Student: The target is a DUF3024 domain-containing protein from Gammaproteobacteria: MVNRGALMLRYSQVAVDWLNKVDPVPTSELTVESVNEERTVYLVSNEVADSPDSVMAWVKLNHLVLFEGELFQWYVDESLWPKKRNWALFQEWFTIECHSVVEDTMIGHPIIDDDA

The starting binder is an antibody Fv, numbered sequentially along each chain: VH: QVQLVESGGGVVRPGRSLRLSCAASGFKLHLYEMNWVRQAPGKGLEWVAYISYLFGNTYYRDSVKGRFTISRDDSKNTLYLQMNSLRTEDTAVYYCAREGFDDGRRSEYTGAMDVWGLGTTVTVSS VL: DIVMTQSPLSLSVTPGEPASISCRSSQSLLDSKGKIFFDWYLQKPGHSPQLLIYLASNRFSGVPDRFSGSGSGTEYTLKISRVEAEDVGVYYCMQALRTRRTFGQGTKLEIK

Predicted complex (target, then binder):
């Protein structure tokens, strides 16, 4: 068991509708199912992952950065992003999922950044 | 319009400190992985330090770990390299470099350094 | 650390003739999805490095089509179909599979 929690953002239909609407080169239509199949896992401290209240507080504090990171993953062109990325819009787009128990099956092999 | 400009190099004696700056324009620095790469006189390129996008996780080559600190100030759109306990083997031109993406999407992350600064020279001599 | 070994370390070419530079890595540069985290860079005299080829075979924007990259696993090649005077400089390979990047030693290309 590692000293981290695993946090993910589940996209809502509102978020998926926006992504489809602003897509400058529409080839395949995104669905809530397809977008949520593979998502960024954010490692957070044990203190953050300790309770629903601590998770919510951390996400609220960091929602601008998280929003930018998610949008940048889809579109580097910032003109395609929602202009006001406030907490209300964040909560409309994303449901917060966090797991406090994370097991590292690579015993004796510390986590290192392999995908950079 | 995308540009990186380093500054803060100079001549210092061993054991002293310098802070290098890398001013970014035309893009938001915190949305990109950033690196410092150095080149000693007459030698090849050597990676020095890395900072991840958004949350700023840092990594260093072993020979500078504990002495150098990469950081950024998002409000000034500037990357830094704080170099403490400088040694003669740290003498080099220091470049900052941005990592890029294929086709304008982050899912097309390449790990390649697509924008480089002009370099700033650090000379450590007694 | 992943060791990157270039050959040759120096190359003298008549203008208009082809050139080829090899780079070998101490381990495979493919990630679990088959992406190849390998780049070629050129440093022209008096200039900072510039990206030529990313992900082993993709030409970066503005790079002439006389440059081509190939390879997979542990062996990679940069080819210049017809060398021009502006191609002089030092060519570096680099792996980006690990955050701890490593470069080859460099190959100096000169015109005869």

How does it sit?

Tutor: None of these binders has been made or assayed, so all structures and outcomes are predictions. VH Leu54 and Phe55 in CDR-H2 lie on a hydrophobic patch around target Val65, while VH Leu31, Tyr32 and Phe101 gather around target Phe72. Salt bridges join VH Lys28 to target Glu68 and Glu78, VH Arg105 to target Asp23, and VL Lys33 to target Glu38. Each variant is compared with the template, the best design so far.

Student: VH Phe55 rests against target Tyr42, Trp58, Val65 and Leu66. What comes of swapping phenylalanine 55 to glutamate?

Tutor: A large predicted loss. The antibody can no longer be placed reliably, probably because a carboxylate is costly to bury among aromatic and aliphatic side chains.

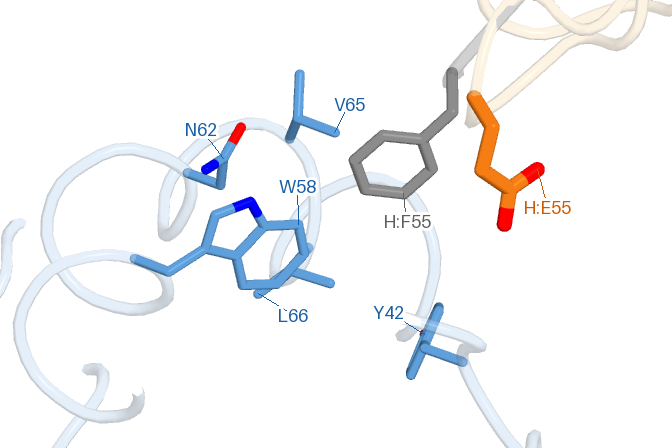
VH phenylalanine 55 to glutamate, overlaid on the template's pose, with the old side chain gray, the new one orange, and target Tyr42, Trp58, Val65 and Leu66 blue. Dashes in these pictures mark polar contacts in a single prediction; some don't hold up in repeat predictions, and the text doesn't count them.

Student: In CDR-H1, VH Tyr32 touches target Phe72. How about tyrosine 32 to valine?

Tutor: That is expected to reduce affinity. No dependable binding arrangement emerges; valine may be too short to replace the contact between rings.

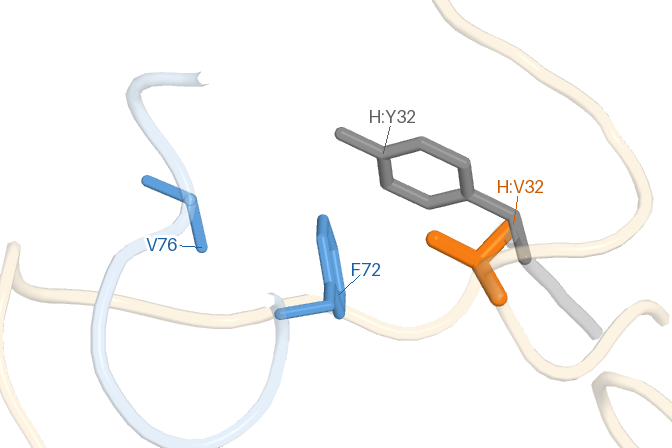
VH tyrosine 32 to valine, beside target Phe72 and Val76.

Student: And VH leucine 54 to asparagine? The leucine lies against target Val65 and Gly69.

Tutor: Predicted binding is reduced, and the pose becomes uncertain. Glycine leaves an open stretch of helix surface, which probably suits a nonpolar side chain better than an amide that needs hydrogen bonds.

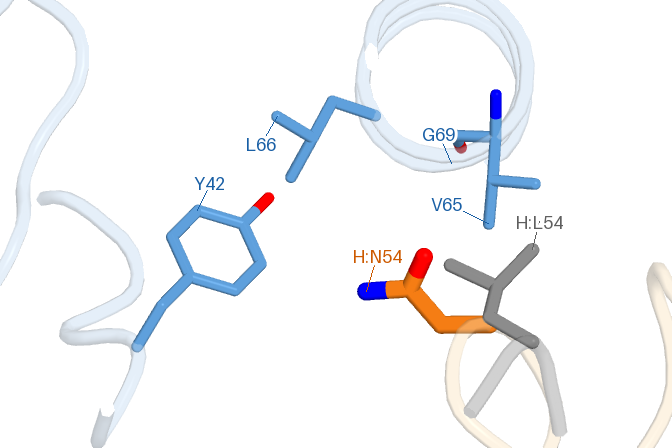
VH leucine 54 to asparagine, with target Tyr42, Val65, Leu66 and Gly69.

Student: VH Phe101 in CDR-H3 also meets target Phe72. What does phenylalanine 101 to tyrosine do?

Tutor: It is expected to enhance affinity greatly, and this variant becomes the template. The ring keeps target Phe72 and reaches Val76, and the tyrosine hydrogen-bonds to Gln73. The pose shifts, bringing VH Tyr53, Asp103 and Arg105 against target Gln73, Val76 and Val25 respectively, while VH Gly104 loses a backbone hydrogen bond to Val76. The gain may owe as much to this repositioning as to the new bond.

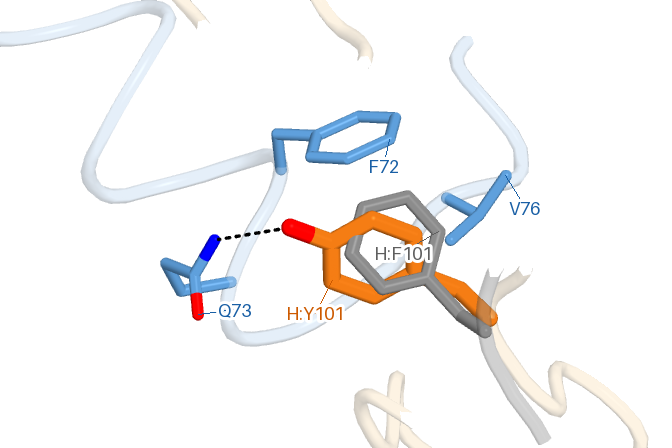
VH phenylalanine 101 to tyrosine, with target Phe72, Gln73 and Val76.

Student: VH Phe55 still touches target Tyr42, Trp58, Val65 and Leu66. What about phenylalanine 55 to valine?

Tutor: The calculation strongly disfavors it and finds no trustworthy pose. Together with the glutamate result, this suggests that the patch needs a side chain that is large as well as hydrophobic.

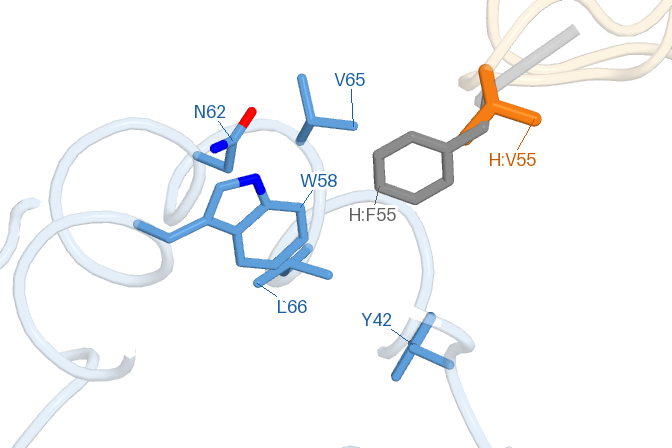
VH phenylalanine 55 to valine, with target Tyr42, Trp58, Val65 and Leu66.

Student: VH Asn57 has no consistent contact with the target. How does asparagine 57 to phenylalanine fare?

Tutor: It is expected to be a much weaker binder, and its placement is unclear. The contacts don't explain this, though the bulky ring might disturb the shape of CDR-H2.

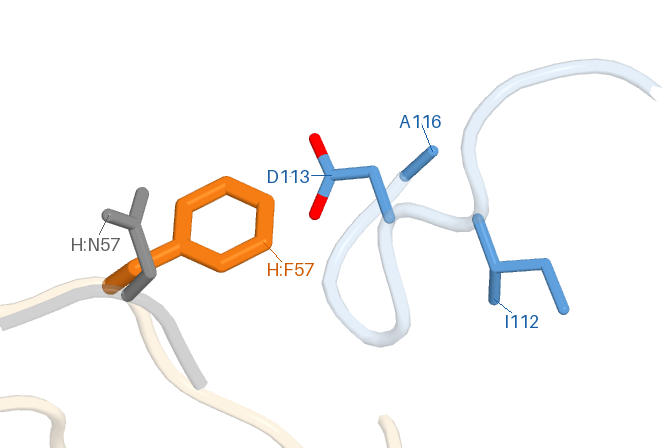
VH asparagine 57 to phenylalanine, with target Ile112, Asp113 and Ala116.

Student: Back at VH Tyr32, against target Phe72, what about tyrosine 32 to proline?

Tutor: Predicted binding is sharply reduced. Proline only grazes target Phe72, and VH Tyr59 loses contact with target Asp114. As with valine, the missing ring probably matters, and proline may also strain the loop's backbone.

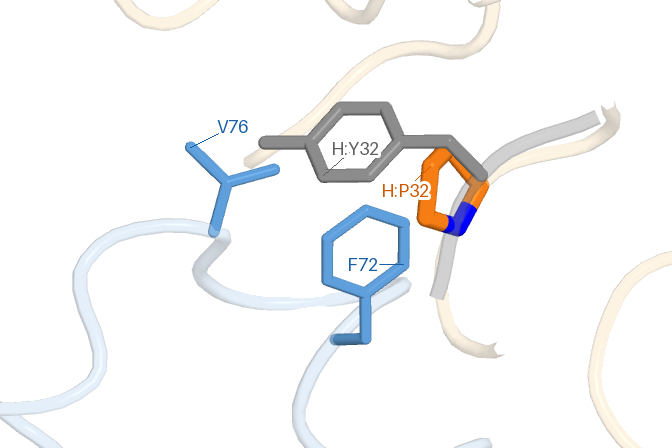
VH tyrosine 32 to proline, beside target Phe72 and Val76.

Student: VH Ser107 hydrogen-bonds to the backbone of target Phe72 and Trp74, and nestles against Gln73 and Trp74. What follows from serine 107 to histidine?

Tutor: A large loss is predicted. Histidine still touches target Trp74, but a backbone bond to Gln73 replaces the earlier ones, and VH Tyr53, Tyr59 and Asp103 lose packing contacts. A spot so near the target's backbone probably has room only for something small.

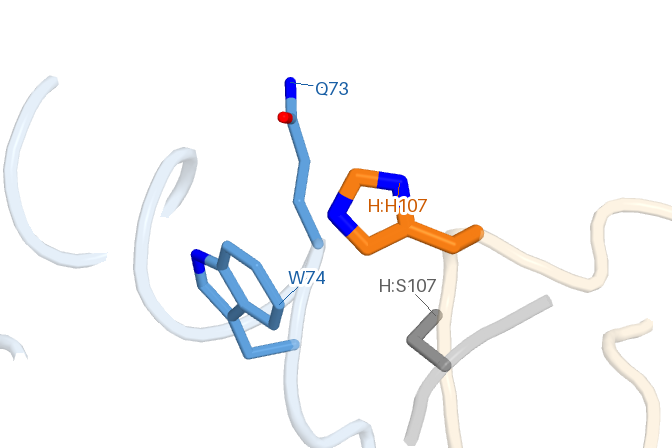
VH serine 107 to histidine, with the template overlaid on the variant's pose, beside target Gln73 and Trp74.

Student: VH Tyr53 touches target Phe72 and Gln73, hydrogen-bonding to the latter. And tyrosine 53 to lysine?

Tutor: Predicted binding is improved, so the template now carries VH Lys53 with Tyr101. The lysine hardly reaches target Phe72, VH Tyr101 loses its hydrogen bond to target Gln73, and VH Lys28 nears the like-charged target Arg85. These contacts don't account for the gain, although a positive charge may suit a target that is acidic overall.

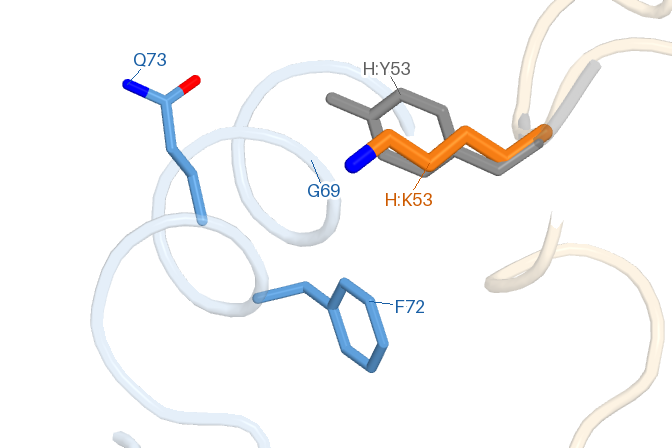
VH tyrosine 53 to lysine, with target Gly69, Phe72 and Gln73.

Student: VH Arg105 forms a salt bridge with target Asp23, leans on Val25, and hydrogen-bonds to Ser28 and the Val25 backbone. What about arginine 105 to glutamine?

Tutor: That is expected to be a weaker binder. Glutamine still touches target Asp23 and Val25, but its only hydrogen bond is to Asp23. A new salt bridge from VL Arg98 to target Asp115 apparently cannot make up for the lost charge and reach.

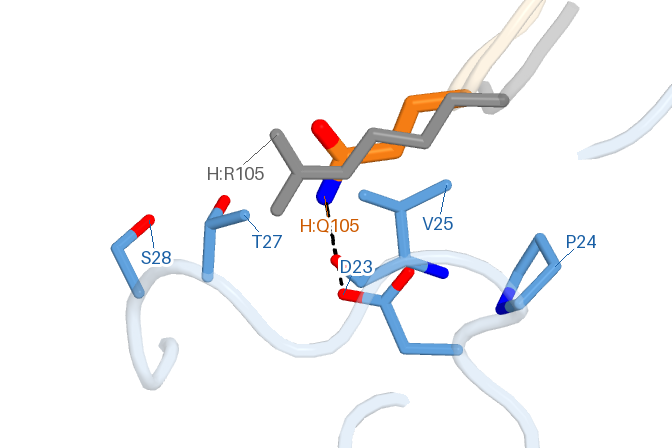
VH arginine 105 to glutamine, with target Asp23, Val25 and Ser28.

Student: In CDR-L3, VL Arg98 rests on target Ala116. What does arginine 98 to lysine do?

Tutor: Predicted binding is essentially unchanged, and the template keeps arginine. Lysine touches target Asp115 instead. Either long, positive side chain seems acceptable beside this acidic tail.

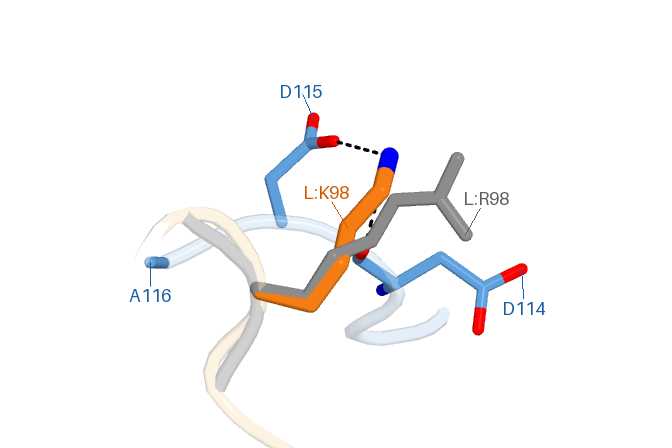
VL arginine 98 to lysine, with target Asp114, Asp115 and Ala116.

Student: VH Asp103 lies against target Val76. How about aspartate 103 to isoleucine?

Tutor: The swap is disfavored by the calculation. Isoleucine also touches target Val76, and VL gains contacts with the target's tail, but VH Arg105 loses its packing against target Val25. The aspartate may help hold CDR-H3 in shape, which a more hydrophobic contact would not replace.

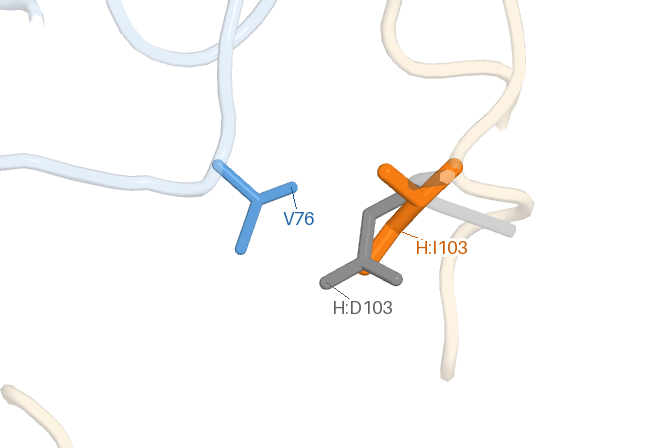
VH aspartate 103 to isoleucine, beside target Val76.

Student: VH Arg106 makes a salt bridge with target Asp23 and lies along Leu30, Trp74 and Tyr75. What about arginine 106 to valine?

Tutor: It brings a predicted loss. Of those partners valine keeps only Trp74, and VH Ser107 loses a hydrogen bond to the backbone of target Tyr75. Both length and charge could be responsible.

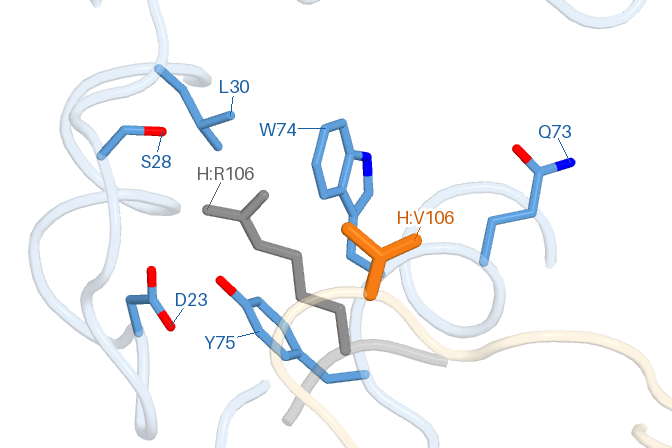
VH arginine 106 to valine, with target Asp23, Leu30, Trp74 and Tyr75.

Student: Starting from those same contacts, what does VH arginine 106 to methionine give?

Tutor: It too is expected to reduce affinity. Though longer than valine, methionine also holds only target Trp74, while VH Arg105 trades packing against target Val25 for Leu30. Both swaps remove the salt bridge, which suggests that the charge anchors this side chain.

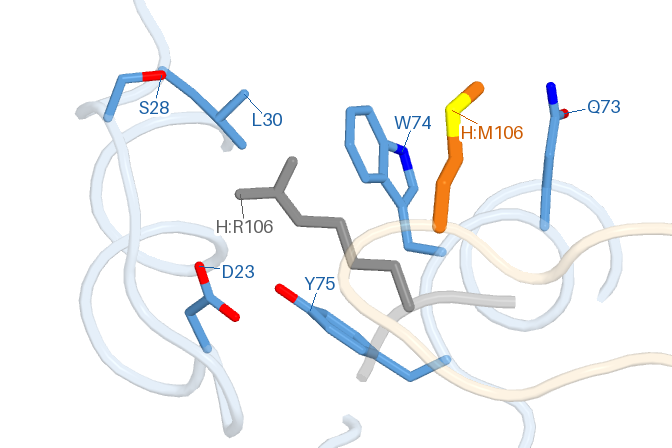
VH arginine 106 to methionine, with target Asp23, Leu30, Trp74 and Tyr75.

Student: Which design ranks highest overall?

Tutor: The one combining VH phenylalanine 101 to tyrosine with VH tyrosine 53 to lysine: VH: QVQLVESGGGVVRPGRSLRLSCAASGFKLHLYEMNWVRQAPGKGLEWVAYISKLFGNTYYRDSVKGRFTISRDDSKNTLYLQMNSLRTEDTAVYYCAREGYDDGRRSEYTGAMDVWGLGTTVTVSS VL: DIVMTQSPLSLSVTPGEPASISCRSSQSLLDSKGKIFFDWYLQKPGHSPQLLIYLASNRFSGVPDRFSGSGSGTEYTLKISRVEAEDVGVYYCMQALRTRRTFGQGTKLEIK

It is expected to be a much stronger binder than the start, and its modelled interface is moderately confident.

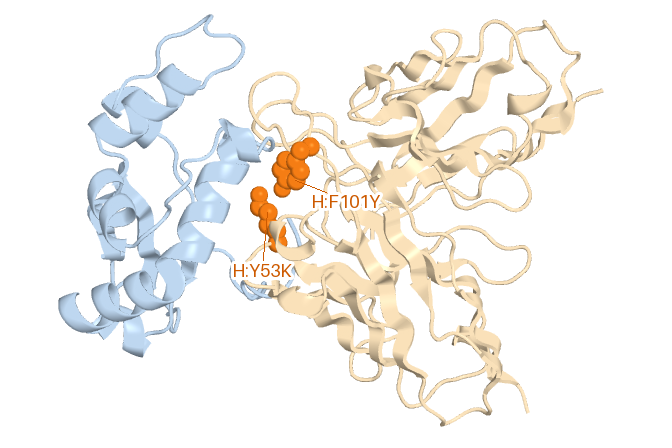
The whole final complex, with the target pale blue, the binder pale orange, and VH Lys53 and Tyr101 as orange spheres.

Student: So what does this target want from a binder?

Tutor: The predictions favor a large aromatic at VH 55 and a nonpolar leucine at VH 54, covering the patch around target Val65. Around target Phe72, they favor tyrosines at VH 32 and 101, but lysine over tyrosine at VH 53. In CDR-H3, they prefer arginines at VH 105 and 106 facing target Asp23, a small serine at VH 107 against the target's backbone, and aspartate over isoleucine at VH 103. VL 98 accepts arginine or lysine. They disfavor small or polar replacements on the hydrophobic patch, removing the ring at VH 32, adding bulk at VH 57 or 107, and neutralizing either arginine at target Asp23.